Mutating a minibinder against an Oceanospirillaceae YdbL family protein

The target is a YdbL family protein from Oceanospirillaceae, possibly one domain of it.

Target sequence: MIKYALKTVMKPFILLTLMFSLANTAWALSLDEAKSQGLVGELSNGYLGLVKNGNAAVKNLVDDINRKRRAAYAAKAKKAGVELKIIEIRIGERLQERANKGEYVQRSNGQWQQK

Starting binder: SEESAEFFFFILLHMPPERAEFLLNELANSLDDEQKEIAKEYFEKLIEMRKNGAPEEEIKEVIEEIEEVMGGELENFFFGDVEKIDSGSDDNQ

A model of the two together, with the target as the first chain:
């Protein structure tokens, strides 16, 4: 009886271990991880930019966040009765000031600066 | 923080007075009842000052007082949804 129980449990454990290993190799990149690796940084205009060549996941992360940010900035600009550009630049300045040590921000001349 | 107060000050000054009233009402509505009660007098004062064309330095002083009392709420109002977007916790949209 113990041998049959151990054999039955071991097959599901092997399958679960394989699925867990595959899930671990399917890594989803967060913005914090991309920033800490120096792949992504804050532009002066309130949007993310690529600091280094990134894979498709990094580019998709940047595009998705920038789309959502633009919608939020447009909503704020409409509520405030100011041009979108004013909100973009002011939030961008704040995001660059809040960037953690070691993260990248882009200067107005286009050069990347590490905090 | 000083930067949050400066951002709030800049936004309030770059809108017409009637828009300033709308923005301040929206900010008040984002507060819980305790914070709303604290902010009420300051926001009414800011609205009156904008309508009457008060000097910018006087408006800045009031905003700095607001920042000391409820600075975290100013930060959340202007930047909270960006933080949710950036962290990936904006799952309601």
């Amino acid at each position: 009886m113990i041998k049959y129980a151990l054999k039955t449990v071991m097959k599901p454990f092997i399958l679960l271990t394989l699925m867990f290993s595959l899930a671990n190799t399917a890594w989803a990149l967060s913005l914090d991880e991309a920033k800490s690796q120096g792949l992504v940084g804050e532009l002066s205009n309130g949007y993310l930019g690529l600091v280094k060549n990134g894979n498709a996941a990094v580019k998709n992360l940047v595009d998705d966040i920038n789309r959502k940010r633009r919608a939020a900035y447009a909503a704020k600009a409409k509520k405030a009765g100011v041009e979108l550009k004013i909100i973009e630049i002011r939030i961008g300045e704040r995001l660059q000031e809040r960037a953690n040590k070691g993260e990248y921000v882009q200067r107005s001349n286009g050069q990347w600066q590490q905090k | 923080s000083e930067e949050s107060a400066e951002f709030f000050f800049f936004i309030l000054l770059h809108m017409p007075p009637e828009r300033a009233e709308f923005l301040l009402n929206e900010l008040a509505n984002s507060l819980d009842d305790e914070q709303k009660e604290i902010a009420k007098e300051y926001f009414e004062k800011l609205i009156e000052m904008r309508k009457n064309g008060a000097p910018e330095e006087e408006i800045k002083e009031v905003i700095e007082e607001i920042e000391e009392v409820m600075g975290g709420e100013l930060e959340n109002f202007f930047f909270g949804d960006v933080e949710k977007i950036d962290s990936g916790s904006d799952d309601n949209q």

All structures and binding effects here are computed, not measured.

The first mutant, D81→R/E83→M, is predicted to bind more weakly than the starting binder, which stays the template. Originally, binder D81 forms a salt bridge with target K76, and binder E83 one with target R98. Arginine would face a like charge and methionine cannot pair with one, so either mutation could be responsible. The mutant has no reliable modelled pose.

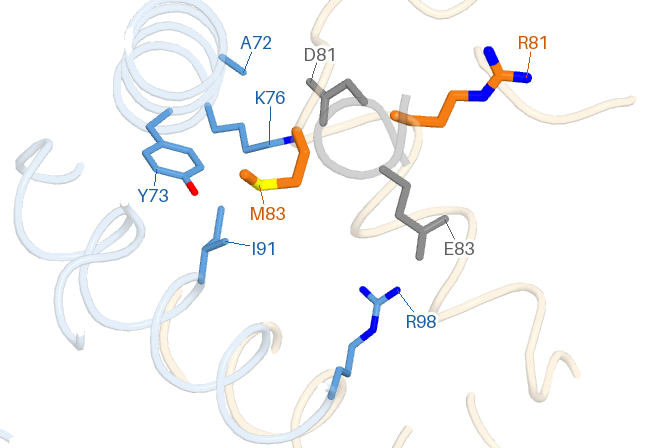
D81→R/E83→M laid onto the earlier pose near target K76 and R98, with old side chains gray, new ones orange and target residues blue. The close-ups each come from a single predicted structure, whose polar contacts are dashed; only those that persist from model to model count as bonds in the text.

D86→N is predicted to bind much more tightly and becomes the template. In binder helix 5, the aspartate rests on target L31 and pairs with R69, but also lies near the target's negative E42. Asparagine keeps the L31 contact and hydrogen bonds to R69, so the gain probably comes from shedding the repulsion with little change of shape. Binder E3 and E83 also gain salt bridges to target R98 and R94, respectively.

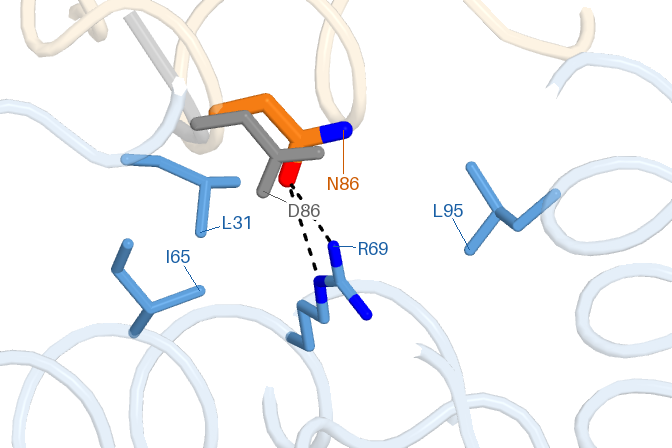
D86→N with target L31, I65, R69 and L95.

With S89→E, binding is predicted to be tighter, and the mutation is carried forward. Neither side chain at this binder loop position touches the target consistently, so contacts don't explain the gain. A general attraction to the target's many basic residues is one possibility.

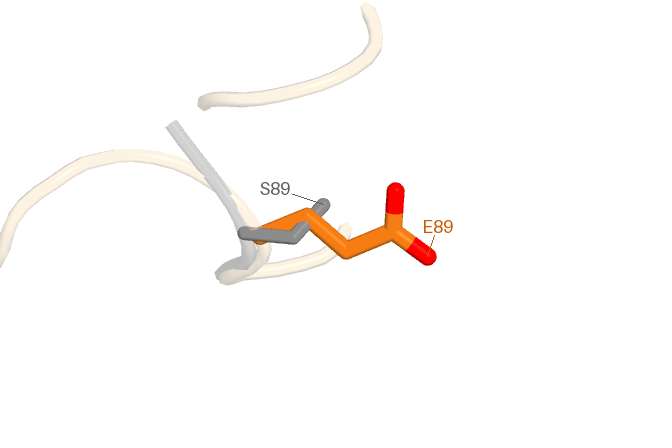
S89→E, with no target residue close enough to draw.

E26→G is predicted to be strongly deleterious and is dropped. In binder helix 2, the glutamate lies against target K79 and forms a salt bridge with it, while glycine makes no lasting contact. Glycine also tends to destabilize helices, which may add to the cost. New contacts from binder F77 and V82 evidently don't compensate.

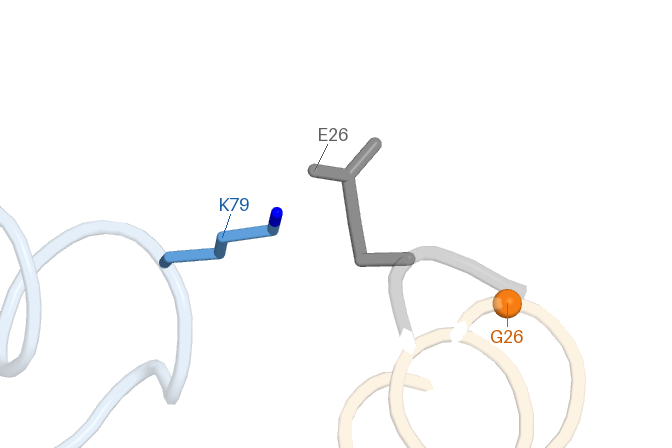
E26→G beside target K79.

F10→Y/P16→A is predicted to be neutral, so the template stands. Tyrosine in binder helix 1 covers target I86 and R90 just as phenylalanine does, suggesting room for a hydroxyl on the ring. In the following loop, alanine gives up the proline's contact with target G81 at no apparent net cost.

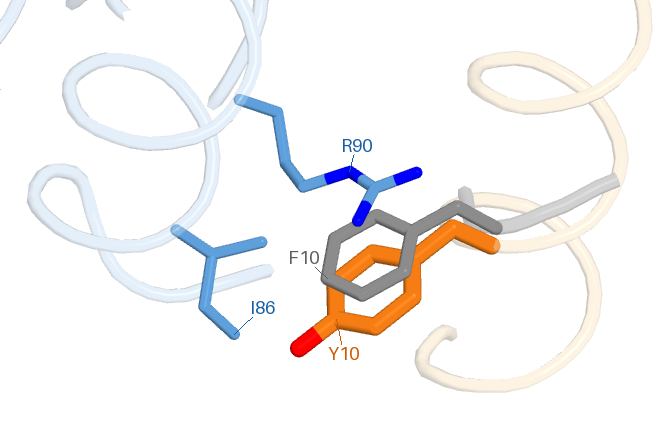
F10→Y with target I86 and R90.

For M15→V/N86→E, the prediction is much weaker binding, and neither mutation is kept. In the template, binder M15 reaches target A80, and N86 touches L31 and R69. Valine is shorter, and glutamate could revive the repulsion with target E42. With two mutations and no dependable pose, both explanations remain guesses.

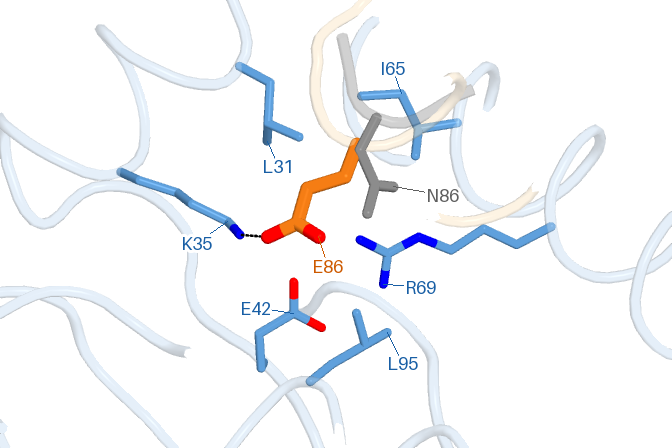
N86→E among target residues including L31, E42 and R69.

R19→T is predicted to bind far more weakly, leaving the template unchanged. From binder helix 2, arginine hydrogen bonds to the backbone of target K78 and K79. Threonine is too short for that and settles against target A80, while binder F22 loses touch with K79. In this background, the small new contact seems a poor trade.

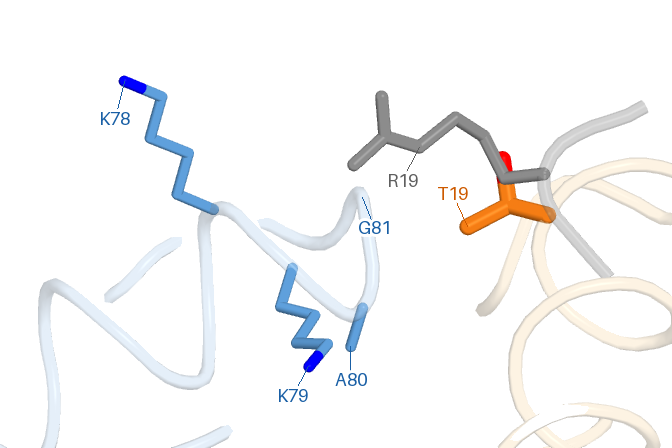
R19→T next to target K78, K79, A80 and G81.

E26→L/N86→H is predicted to be highly deleterious and is set aside. Leucine cannot reproduce the salt bridge to target K79, and histidine is bulkier than the asparagine that fits against target L31 and R69. The former agrees with the E26→G result, but no trustworthy pose emerges and the effects can't be separated.

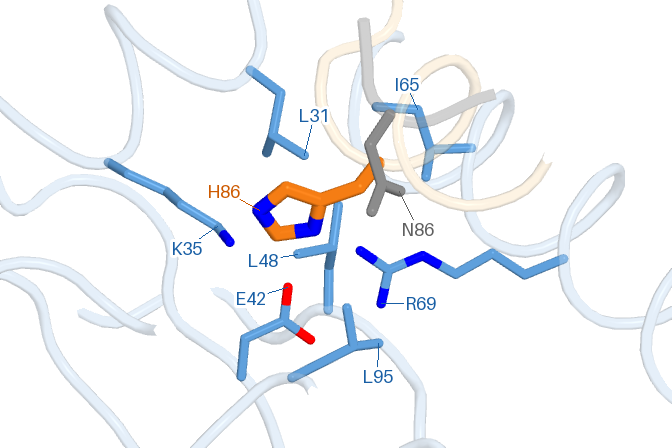
N86→H laid onto the earlier pose, with target residues including L31, E42 and R69.

Much weaker binding is predicted for N86→S/D90→E, which is also dropped. Serine may be too short to reach both target L31 and R69. Glutamate keeps the charge of binder D90, a loop residue paired with target K68, but lengthens the side chain. The pose is too uncertain to show whether either contact survives.

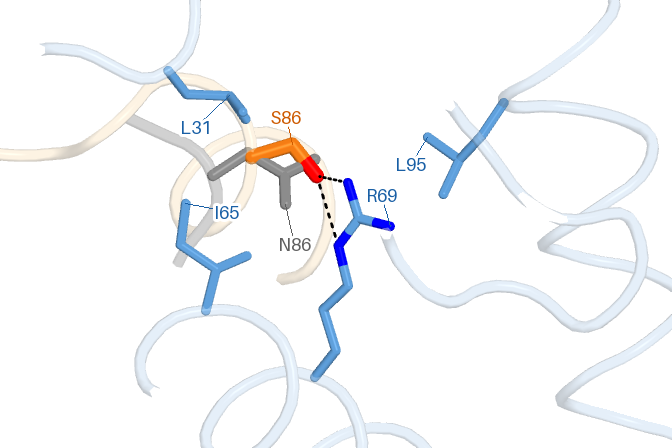
N86→S with target L31, I65, R69 and L95.

R19→T/F79→M is predicted to bind more tightly and takes over as the template. T19 again trades the backbone hydrogen bonds for contact with target A80. In binder helix 5, F79 touches target I91 and R94, whereas methionine also reaches L95 and R98. Binder F7, I11 and H14 gain contacts with target R94, R90 and V82, respectively, though a few others disappear, including the E3 salt bridge.

Since R19→T alone is predicted to be strongly deleterious on the same template, F79→M is what turns the result around. Its flexible chain probably fits among the target's hydrophobic residues and arginine stems better than a rigid ring. Whether T19 itself helps alongside M79 is untested.

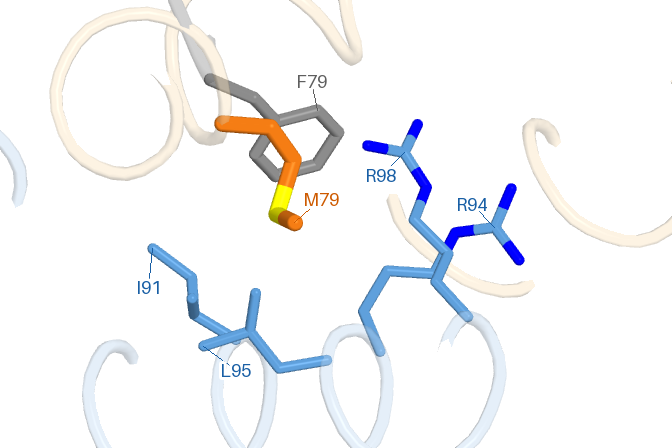
F79→M with target I91, R94, L95 and R98.

F10→P/K36→R is predicted to bind much more weakly and is discarded. Proline keeps contact with target R90 but loses I86, and binder H14 and M15 come away from target V82. Position 36, in binder helix 3, has no persistent target contact with either side chain. A proline distorting helix 1 is a plausible cause, though this pair cannot establish it.

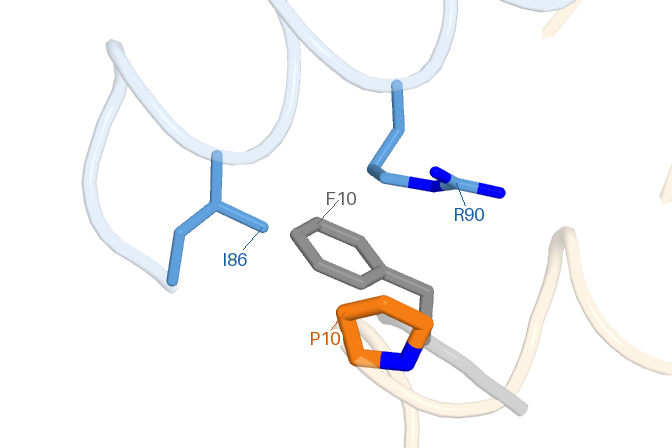
F10→P beside target I86 and R90.

The mutant E6→G/F7→V is predicted to be severely deleterious, so the template holds. Binder E6 only grazes target R90, and glycine loses even that. Binder F7 spreads across target R90, I91 and R94, of which valine retains just R90. Binder F10 also slips off target I86, suggesting that helix 1 sits less snugly.

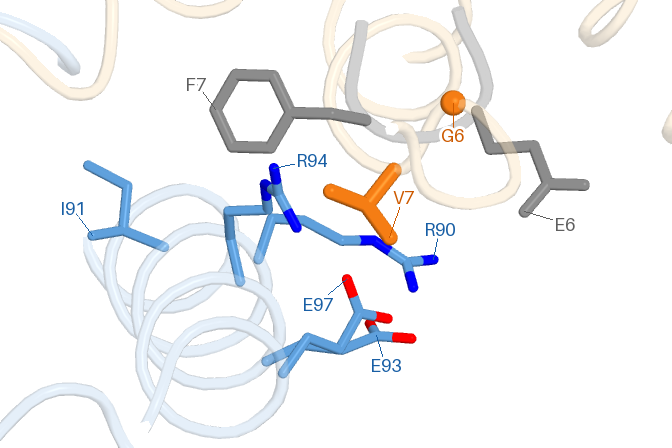
E6→G/F7→V with target residues including R90, I91 and R94.

Weaker binding is predicted for E6→G/F10→P, and it is not kept. Glycine again makes no stable contact, and proline again misses target I86. Binder F7 shifts from target R90 and I91 toward E93, as might happen when two poor helix formers disturb the same helix.

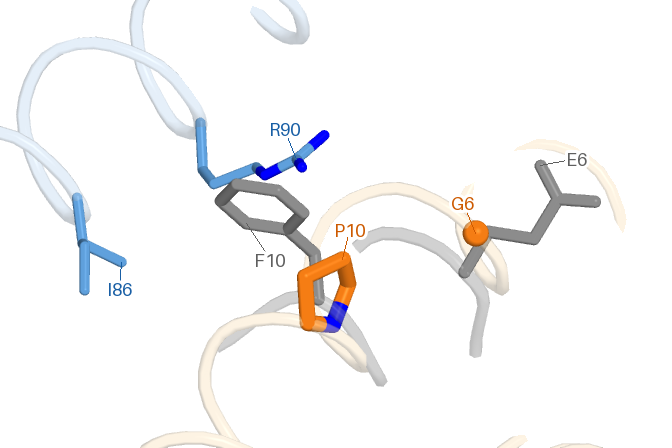
E6→G/F10→P with target I86 and R90.

D90→L is predicted to be deleterious and is left out. In this template the aspartate only brushes target K68, as does leucine, so direct contacts explain little. Losing a negative charge near the lysine may matter. Farther away, binder I11 and H14 lose their contacts with target I87 and V82.

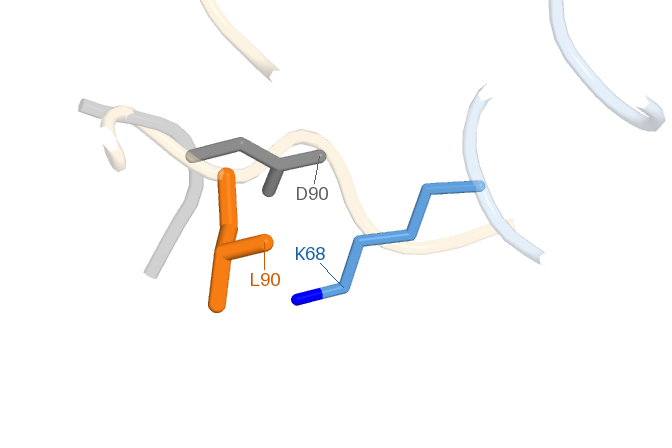
D90→L near target K68.

On its own, F7→V is predicted to bind far more weakly and is dropped. Valine again holds only target R90, giving up I91 and R94, and binder F78 loses target A80 and I87. This mutation is thus enough for a large predicted loss without E6→G, probably because a small branched side chain cannot cover the ring's footprint.

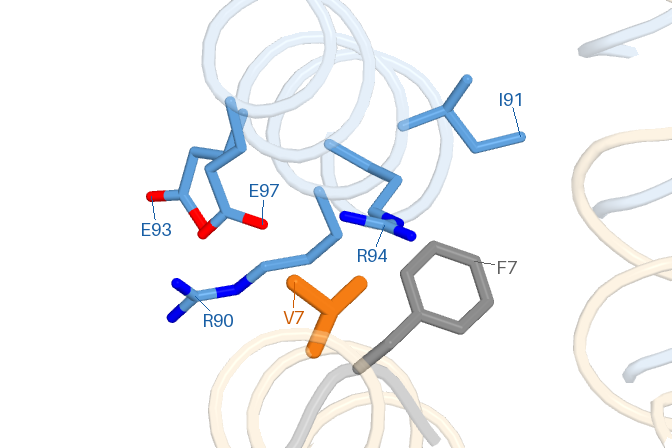
F7→V with target residues including R90, I91 and R94.

E21→Y is predicted to bind more weakly, and the template stays. Neither residue at this position in binder helix 2 engages the target, so there is no direct explanation. Elsewhere, binder I11, H14 and F78 each lose a contact, and binder E3 approaches the like-charged target E97.

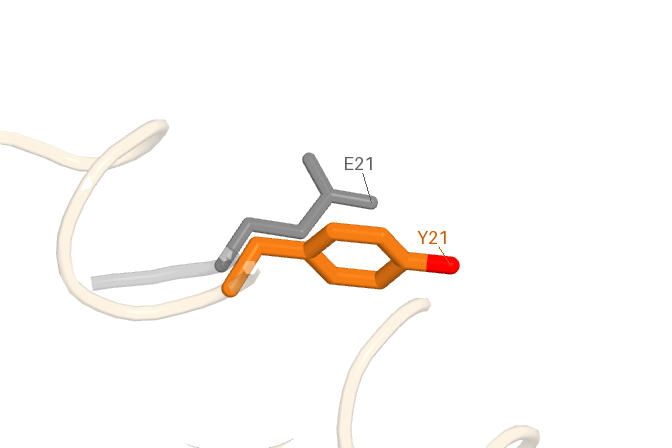
E21→Y, with no target residue within drawing range.

F10→P alone is predicted to be deleterious and is not adopted. Proline once more touches target R90 but not I86, and binder H14 and M79 lose target V82 and R98, respectively. Since tyrosine preserves both of the phenylalanine's contacts, this position seems to need a large side chain on an intact helix.

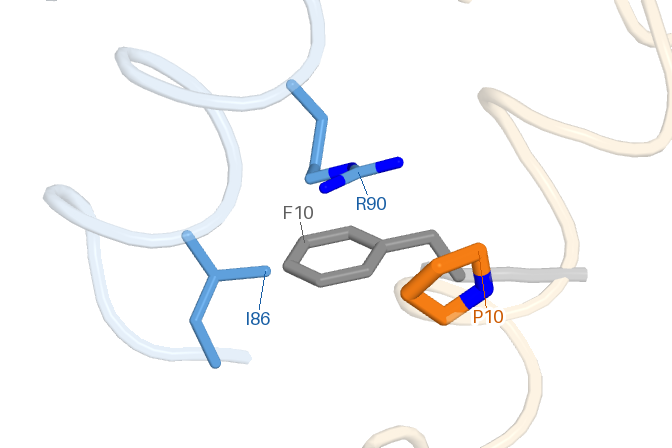
F10→P with target I86 and R90.

The best design carries R19→T/F79→M/D86→N/S89→E. It has a confidently modelled interface and is predicted to bind much more tightly than the starting binder.

Final binder: SEESAEFFFFILLHMPPETAEFLLNELANSLDDEQKEIAKEYFEKLIEMRKNGAPEEEIKEVIEEIEEVMGGELENFFMGDVEKINSGEDDNQ

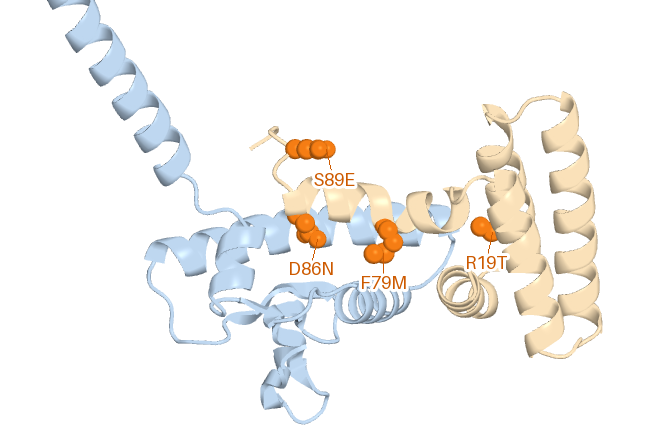
The final complex, with the target pale blue, the binder pale orange and side chains that differ from the start as orange spheres.

The predictions favor a binder that lays hydrophobic side chains along the target helix running from I86 to R98. That means phenylalanine at binder position 7, an aromatic ring at 10 and methionine at 79. Binder I11, F78, V82 and I85 add further packing in the model, although they are never mutated.

Around this core, the predictions favor acidic partners for the target's basic residues: binder E26 for K79 and, less certainly, D81 for K76 and E83 for R98. Binder E75 also pairs with target R94 and R98. At binder position 86, close to both target R69 and E42, neutral asparagine is preferred to aspartate, while glutamate, histidine and serine appear only in double mutants predicted to be deleterious.

What the predictions disfavor is a small residue at binder position 7, proline at 10, glycine at 26, and threonine at 19 without M79. Acidic residues at binder positions 21, 89 and 90 also look worth keeping, though their contacts don't show why.